# A minibinder against a Hyphomicrobiales sulfurtransferase

The sulfurtransferase target: MHADELTPEQAWHALVDRPSARLVDVRTEPEWLYVGEPDIAGTSKPLLKICWHVFPTMTVNEGFIDQLRASASPDDMLLFLCRSGGRSLAAARAAAAAGYRHAYSIAGGFEGPVDERGHRSTREGWKFAGLPWKQP

The starting binder: MSLKEVKKQIEMLLQILYLDRVEFTEDEEEKEYIKEAYLELIELVEENPKKVSPAVEKFVEGSITPEYIERLKKLLEIYEEKAEEEEEEEQ

Computed backbone of the complex, before any changes:
Amino acid sequence: MHADELTPEQAWHALVDRPSARLVDVRTEPEWLYVGEPDIAGTSKPLLKICWHVFPTMTVNEGFIDQLRASASPDDMLLFLCRSGGRSLAAARAAAAAGYRHAYSIAGGFEGPVDERGHRSTREGWKFAGLPWKQP
Amino acid sequence: MSLKEVKKQIEMLLQILYLDRVEFTEDEEEKEYIKEAYLELIELVEENPKKVSPAVEKFVEGSITPEYIERLKKLLEIYEEKAEEEEEEEQ
């Protein structure tokens, strides 16, 4: 696990215990609507939704840092979440380069990687960890 | 549901299926092929309604998420009806 990564459990504990912790979901609108999203209502914090790739072209969001600055301060602890960890690691590193001193990617993301049988959430991720989530 | 809304929902489901397929393979050439096929489908949904269903059928043959495929089939039926209605009104 990379030094700029946290497990889903570590991220949840940070969200509960630290006032400055923010969860940033960097997935796309189709993923929020069809796959679901973390349910962090119990932390009294909003889920920040700032895509890393823009739907439908899937190009990098050139406004990502500007949108992040509109939603969070440089001193906040930022916990980035994507589907399986790739986009959120890129997002965390971009945030760190832009001056966010406490930027982390959540290992395994929301759903985790695909296993040998083509299934997700069987080895790692937010859902595998049993953390709260909802689907429309 | 309007034609615009149906198009958007089809595009959303195509993006989900695209993400599943590219994460399922490690072959960079295959990933590029899947991306090109996905982007072509997005263009067809917007510009060429008559070609959408055959192209979608080919694309979903590699999918492992049957619930999204069933939803997509339903949307395609609505899409074809609304596209035919627009053609008749323009004649």
């Amino acid at each position: 696990m990379h030094a700029d990564e946290l497990t889903p459990e570590q991220a949840w504990h940070a969200l509960v215990d630290r006032p400055s912790a923010r969860l940033v979901d960097v997935r796309t609108e189709p993923e929020w609507l069809y796959v679901g999203e973390p349910d962090i209502a119990g932390t009294s914090k909003p889920l920040l939704k700032i895509c890393w790739h823009v739907f439908p072209t899937m190009t990098v969001n050139e406004g990502f840092i500007d949108q992040l600055r509109a939603s969070a301060s440089p001193d906040d602890m930022l916990l980035f979440l994507c589907r399986s960890g790739g986009r959120s690691l890129a997002a965390a590193r971009a945030a760190a380069a832009a001056g966010y001193r406490h930027a982390y990617s959540i290992a395994g993301g929301f759903e985790g990687p695909v296993d040998e049988r083509g299934h997700r959430s069987t080895r790692e991720g937010w859902k595998f960890a049993g953390l709260p989530w909802k689907q429309p | 549901m309007s034609l615009k809304e149906v198009k958007k929902q089809i595009e959303m489901l195509l993006q989900i299926l695209y993400l599943d397929r590219v994460e399922f393979t490690e072959d960079e050439e295959e990933k590029e092929y899947i991306k090109e096929a996905y982007l072509e489908l997005i263009e067809l949904v917007e510009e060429n309604p008559k070609k959408v269903s055959p192209a979608v059928e080919k694309f979903v043959e590699g999918s492992i998420t049957p619930e999204y495929i069933e939803r997509l089939k339903k949307l395609l039926e609505i899409y074809e009806e609304k596209a035919e209605e627009e053609e008749e009104e323009e004649q």

The binder's first helix lay across target P30, E31, Y34, F55 and M58, with its acidic end facing target R83 and R120. Its second helix met the target loop at P56 and T57. Every structure and outcome here came from computational prediction, with no assay behind it. We compared each variant with the reference, the best design up to that point.

## Around the rim of the site

We began with E87N, at a helix 4 position with no steady target contact. The predicted hold was neither tighter nor looser. N87 also stayed clear of the target, although binder Y68 lost its hydrogen bond to the backbone of target Y34.

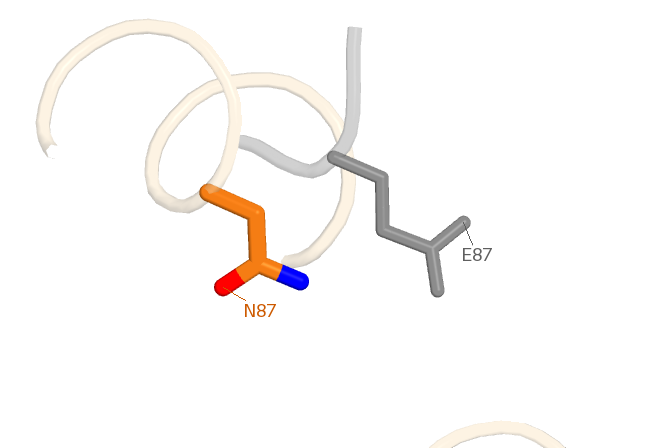
E87N, with the old binder overlaid on the new pose, shows the old side chain in gray and the new in orange, with no target residues (blue elsewhere) near enough to draw. The close-ups each come from a single predicted structure, whose polar contacts are dashed; a bond that most other predictions lack is treated as absent in the text.

Next came Y38N/L39M/I64V. Binder Y38 had hydrogen-bonded to the backbone of target P56, L39 had rested on target T57, and I64 on target V114. In the model, this looked like a worse binder than the reference. Its placement was uncertain, but lost packing from the smaller side chains was one possible cause.

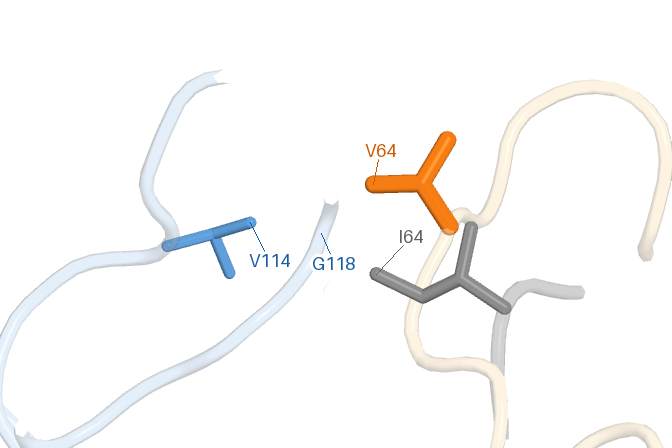
I64V is shown beside target V114 and G118.

E11T/I16R/D20N replaced residues touching, respectively, target F55, target P30 and E31, and target R83 and R120. It was predicted to leave the binder less able to bind. No reliable pose emerged, though removing an acid and adding a base near target arginines may have been unfavorable.

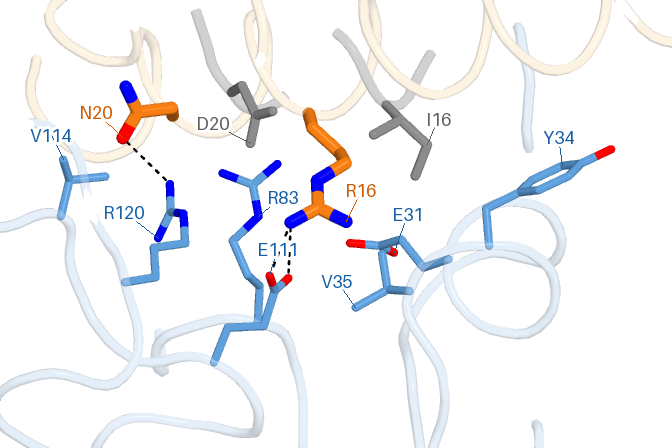
I16R and D20N are shown with target E31, Y34, V35, R83, V114 and R120.

D20E/I64Y/Y68M altered the salt bridges to target R83 and R120, the packing on target V114, and the contact with target Y34. In prediction, it performed on par with the reference. Keeping the negative charge may have mattered, but the pose was too doubtful to say.

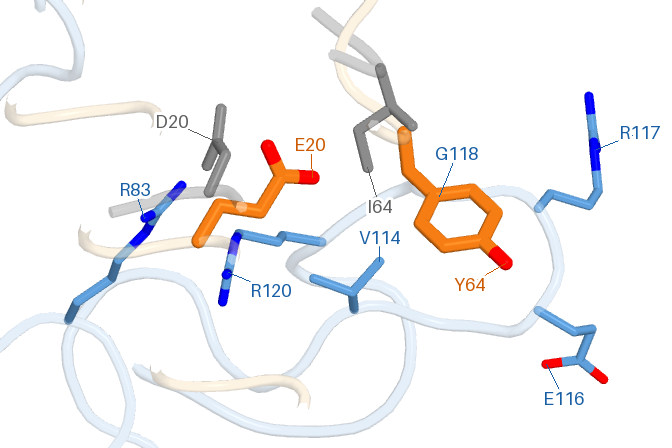
I64Y and D20E are shown near target R83, V114, G118 and R120.

E11Q/L13K/Y38Q changed residues lying against target F55, Y34 and P56, respectively. The modelled hold was looser, and we kept the starting design. The binder could not be placed reliably; trading leucine and tyrosine for flexible polar side chains plausibly weakened packing.

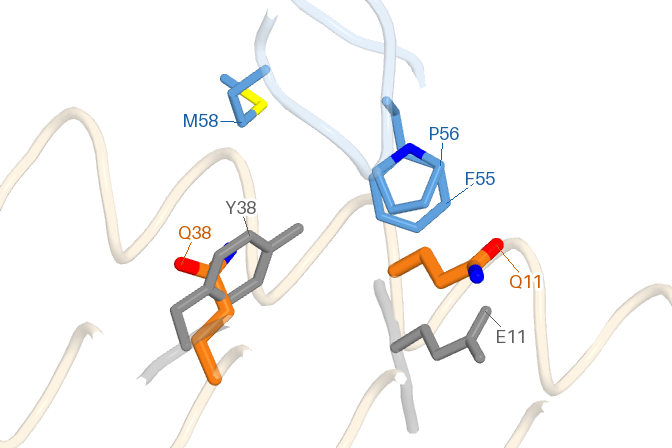
Y38Q and E11Q, overlaid on the earlier pose, are shown with target F55, P56 and M58.

## Helix 1 and its neighbors

Q15S shortened a glutamine that hydrogen-bonded to target T28 and touched target P30, F55 and M58. It looked like a better binder in the model and became the reference. Serine packed only on target F55, and binder I42 left target P56. Fewer contacts did not explain the gain, but a small residue may have let the helix settle more comfortably.

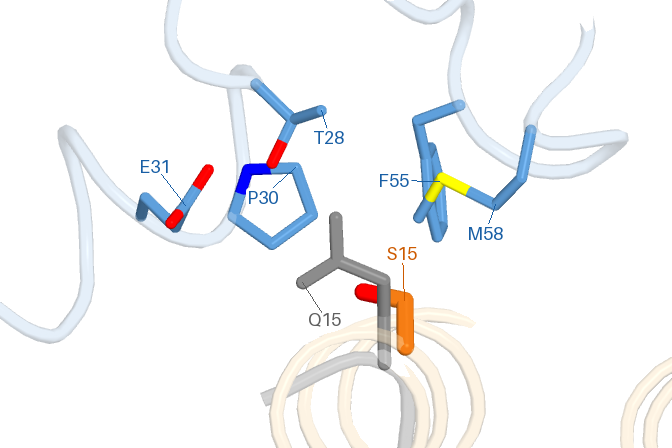
Q15S is shown among target T28, P30, E31, F55 and M58.

Y18R/L39R/R71Q replaced side chains resting on target M58, T57 and Y34, respectively. This variant was expected to be far less able to bind. Without a trustworthy pose, we could only suspect that arginines were poor substitutes for hydrophobic packing against that loop.

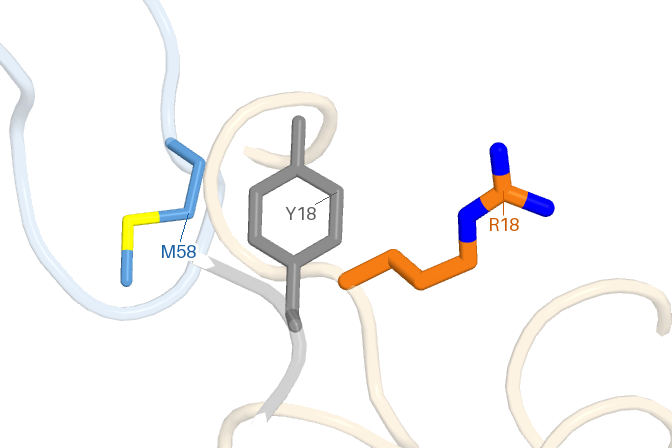
Y18R, overlaid on the earlier pose, is shown beside target M58.

Then came M12D/E23L/F24I. Binder M12 had sat among target P30, L33, Y34 and F55, E23 had bonded to target S84 and R120, and F24 had touched target V114. Its computed performance was far worse than the reference. The pose was unresolved, but leucine could not have replaced glutamate's polar bonds, and a short aspartate may have fitted poorly.

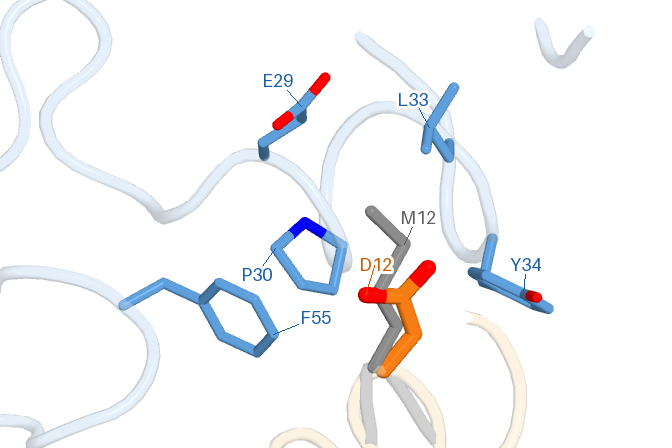
M12D is shown with target E29, P30, L33, Y34 and F55.

Q9K replaced a hydrogen-bonding partner of target Y34. The predicted hold stayed about the same. Lysine only grazed the tyrosine, suggesting that this bond was dispensable.

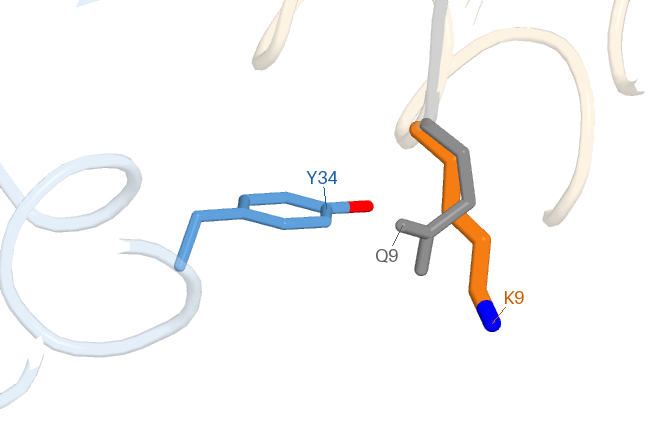
Q9K is shown beside target Y34.

E11L/L13I/D20W changed contacts with target F55, Y34 and the R83/R120 pair, respectively. In the model, it looked like a far worse binder. No dependable pose formed. Bulky, uncharged tryptophan facing the arginines was a likely culprit, though it was not tested alone.

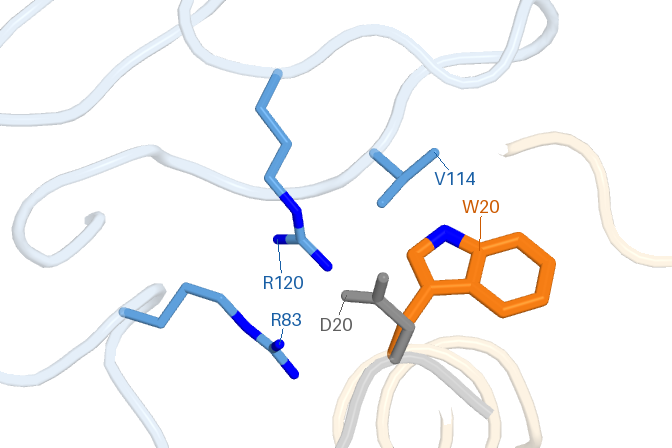
D20W is shown with target R83, V114 and R120.

M12E/K51D/I64K changed the methionine among target P30, L33, Y34 and F55, plus two loop residues then lacking steady contacts. It was predicted to be better able to bind, and all three mutations went forward. Binder E12 still packed on target P30, Y34 and F55 and added a hydrogen bond to Y34. Binder D51 made no steady contact, while K64 brushed target G118. Glutamate may have combined useful reach with a polar tip, but its contribution was not isolated.

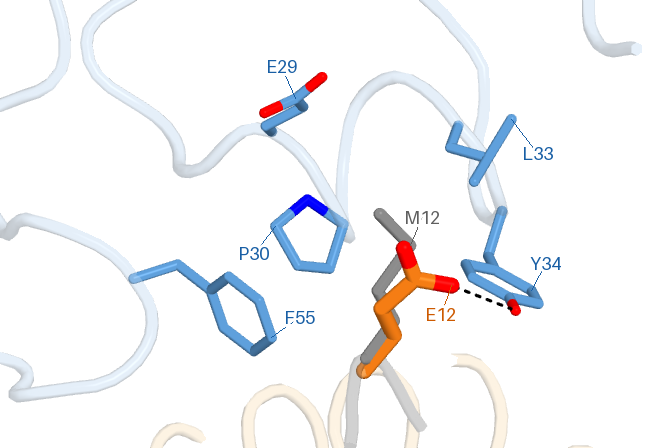
M12E is shown among target E29, P30, L33, Y34 and F55.

E12Y then replaced that glutamate and its hydrogen bond to target Y34. It performed worse than the reference in prediction. Tyrosine kept the packing, reached target L33 and hydrogen-bonded to target E29, while binder Q9 bonded to target Y34. Despite those contacts, the ring may have been too bulky, or glutamate's own bond more useful.

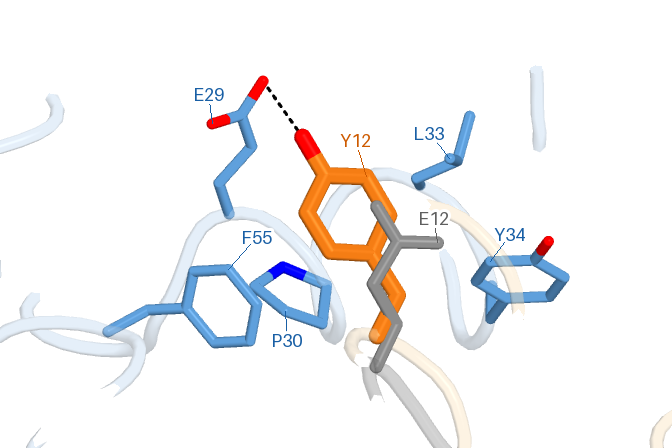
E12Y is shown with target E29, P30, L33, Y34 and F55.

In E11K/S15Q/P66E, binder E11 had grazed target F55, S15 had packed on it, and P66 had lacked steady contact. The predicted hold was much looser. Binder K11 packed on target F55, Q15 regained its hydrogen bond to target T28, and E66 stayed clear. This fitted a preference for a small residue at position 15, although the other mutations could have contributed.

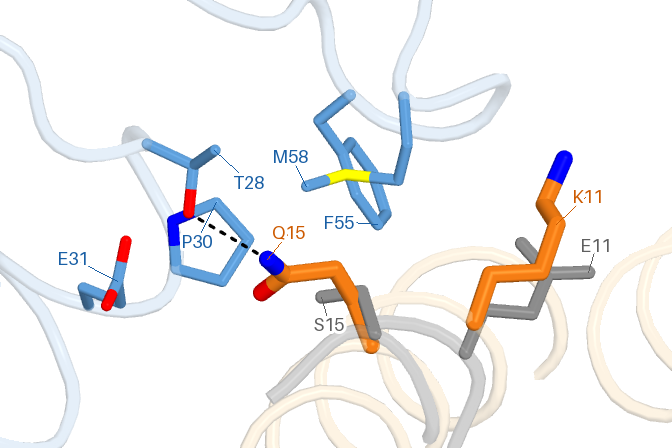
S15Q and E11K are shown with target T28, P30, E31, F55 and M58.

## The central patch and its flanking loops

K64Y replaced the lysine that brushed target G118. In the model, it looked like neither a better nor a worse binder, so lysine stayed. Tyrosine packed on target V114 and G118, suggesting that extra contact at this edge offered little.

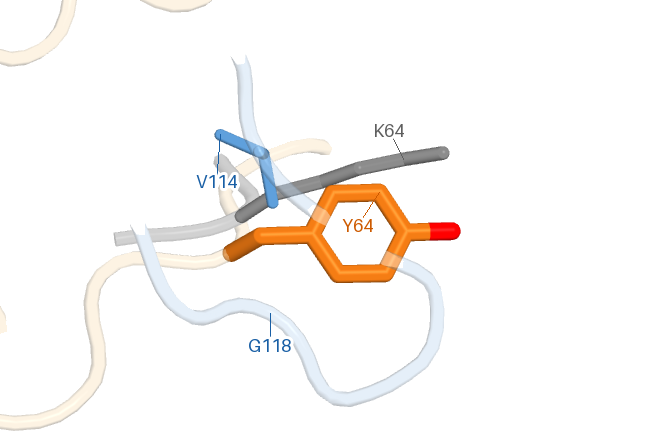
K64Y is shown beside target V114 and G118.

I16V trimmed a side chain packed on target P30 and Y34. It was expected to leave the binder far less able to bind. Valine touched target P30 and E31 but no longer Y34, and binder L19 lost target M58. One missing methylene group apparently disturbed the fit beyond its own position.

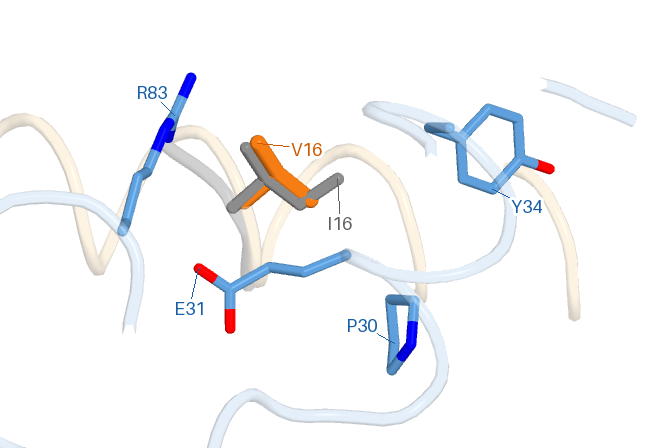
I16V is shown with target P30, E31, Y34 and R83.

K35H changed a helix 2 lysine that had only skimmed target T57, M58 and T59. Its computed performance was better, making it the reference. Histidine hydrogen-bonded to the backbone of target T57, perhaps because its compact ring held a polar group in place better than flexible lysine.

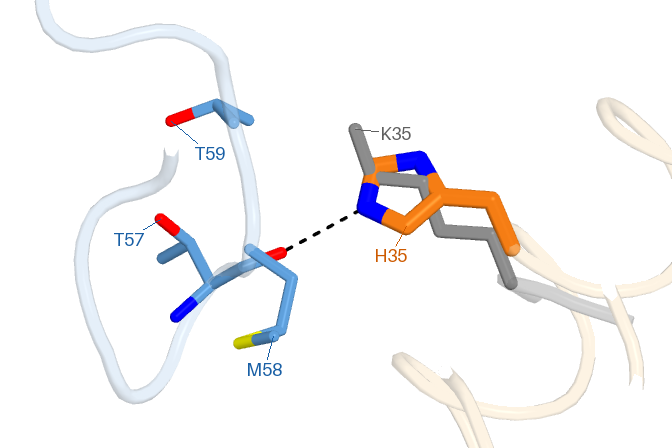
K35H is shown beside target T57, M58 and T59.

In T65D/Y68F/E80D, binder T65 and E80 had lacked steady contacts, while Y68 had lightly touched target Y34, V35 and R83. The predicted hold was tighter, and we kept all three. Binder D65 formed salt bridges with target R83 and R120, F68 packed on target Y34 and V35, and D80 stayed clear. Meanwhile, binder D20 lost target R83, and E11 lost target F55. Charge pairing and aromatic packing could both have helped.

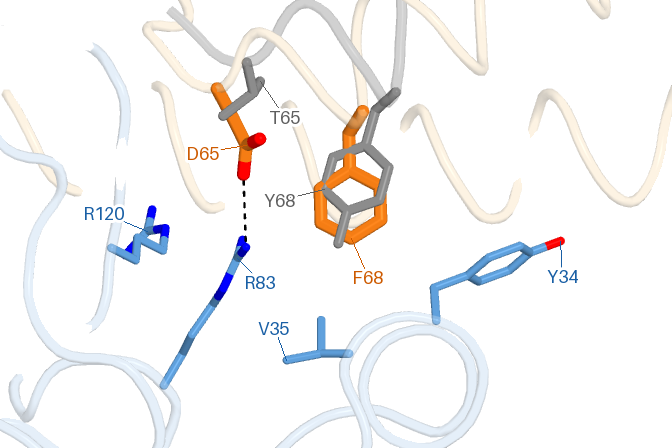
Y68F and T65D are shown with target Y34, V35, R83 and R120.

L13M/E23F/L39V altered the packing on target Y34, the bonds to target S84 and R120, and the packing on target T57. In the model, it looked like a far worse binder. Its pose was uncertain, but it shared the loss of binder E23 with an earlier large setback, hinting that this acid mattered.

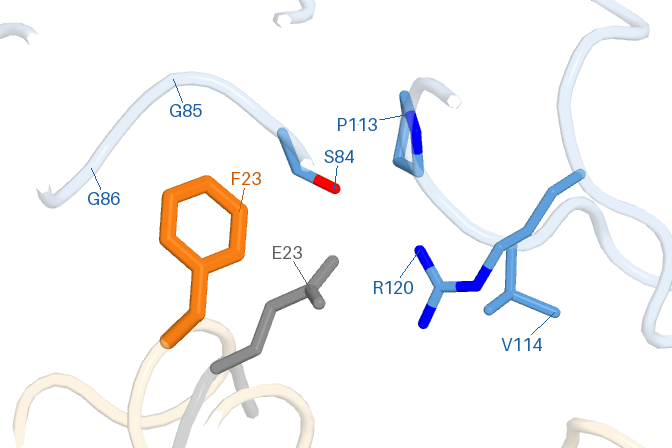
E23F is shown near target S84, P113, V114 and R120.

## The whole interface

The best design carried M12E/Q15S/K35H/K51D/I64K/T65D/Y68F/E80D. It was predicted to bind far better than the start, with a confidently modelled interface.

The final binder: MSLKEVKKQIEELLSILYLDRVEFTEDEEEKEYIHEAYLELIELVEENPKDVSPAVEKFVEGSKDPEFIERLKKLLEIYDEKAEEEEEEEQ

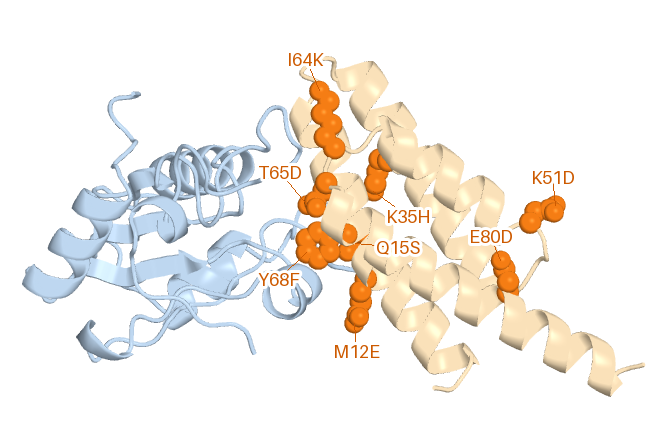
The final complex shows the target in pale blue and the binder in pale orange, with changed side chains as orange spheres.

So what did this target want? Around target P30, Y34 and F55, the predictions favored a close fit: isoleucine over valine at binder position 16, small serine over glutamine at 15, and glutamate over tyrosine at 12. Binder L13, F68 and R71 completed the packing on target Y34.

Along target P56 to M58, the favored design combined hydrophobic packing from binder Y18, L19, Y38 and L39 with backbone hydrogen bonds from H35 and Y38. Facing target R83 and R120, the predictions favored acids at binder positions 20, 23 and 65, though that evidence came from combined mutations.

The predictions argued against removing those acids, trimming binder I16, or putting charged or small polar residues in place of the hydrophobic ones along the target loop. Added contacts alone were a poor guide: tyrosine at binder position 64 brought no predicted gain, while shrinking position 15 did.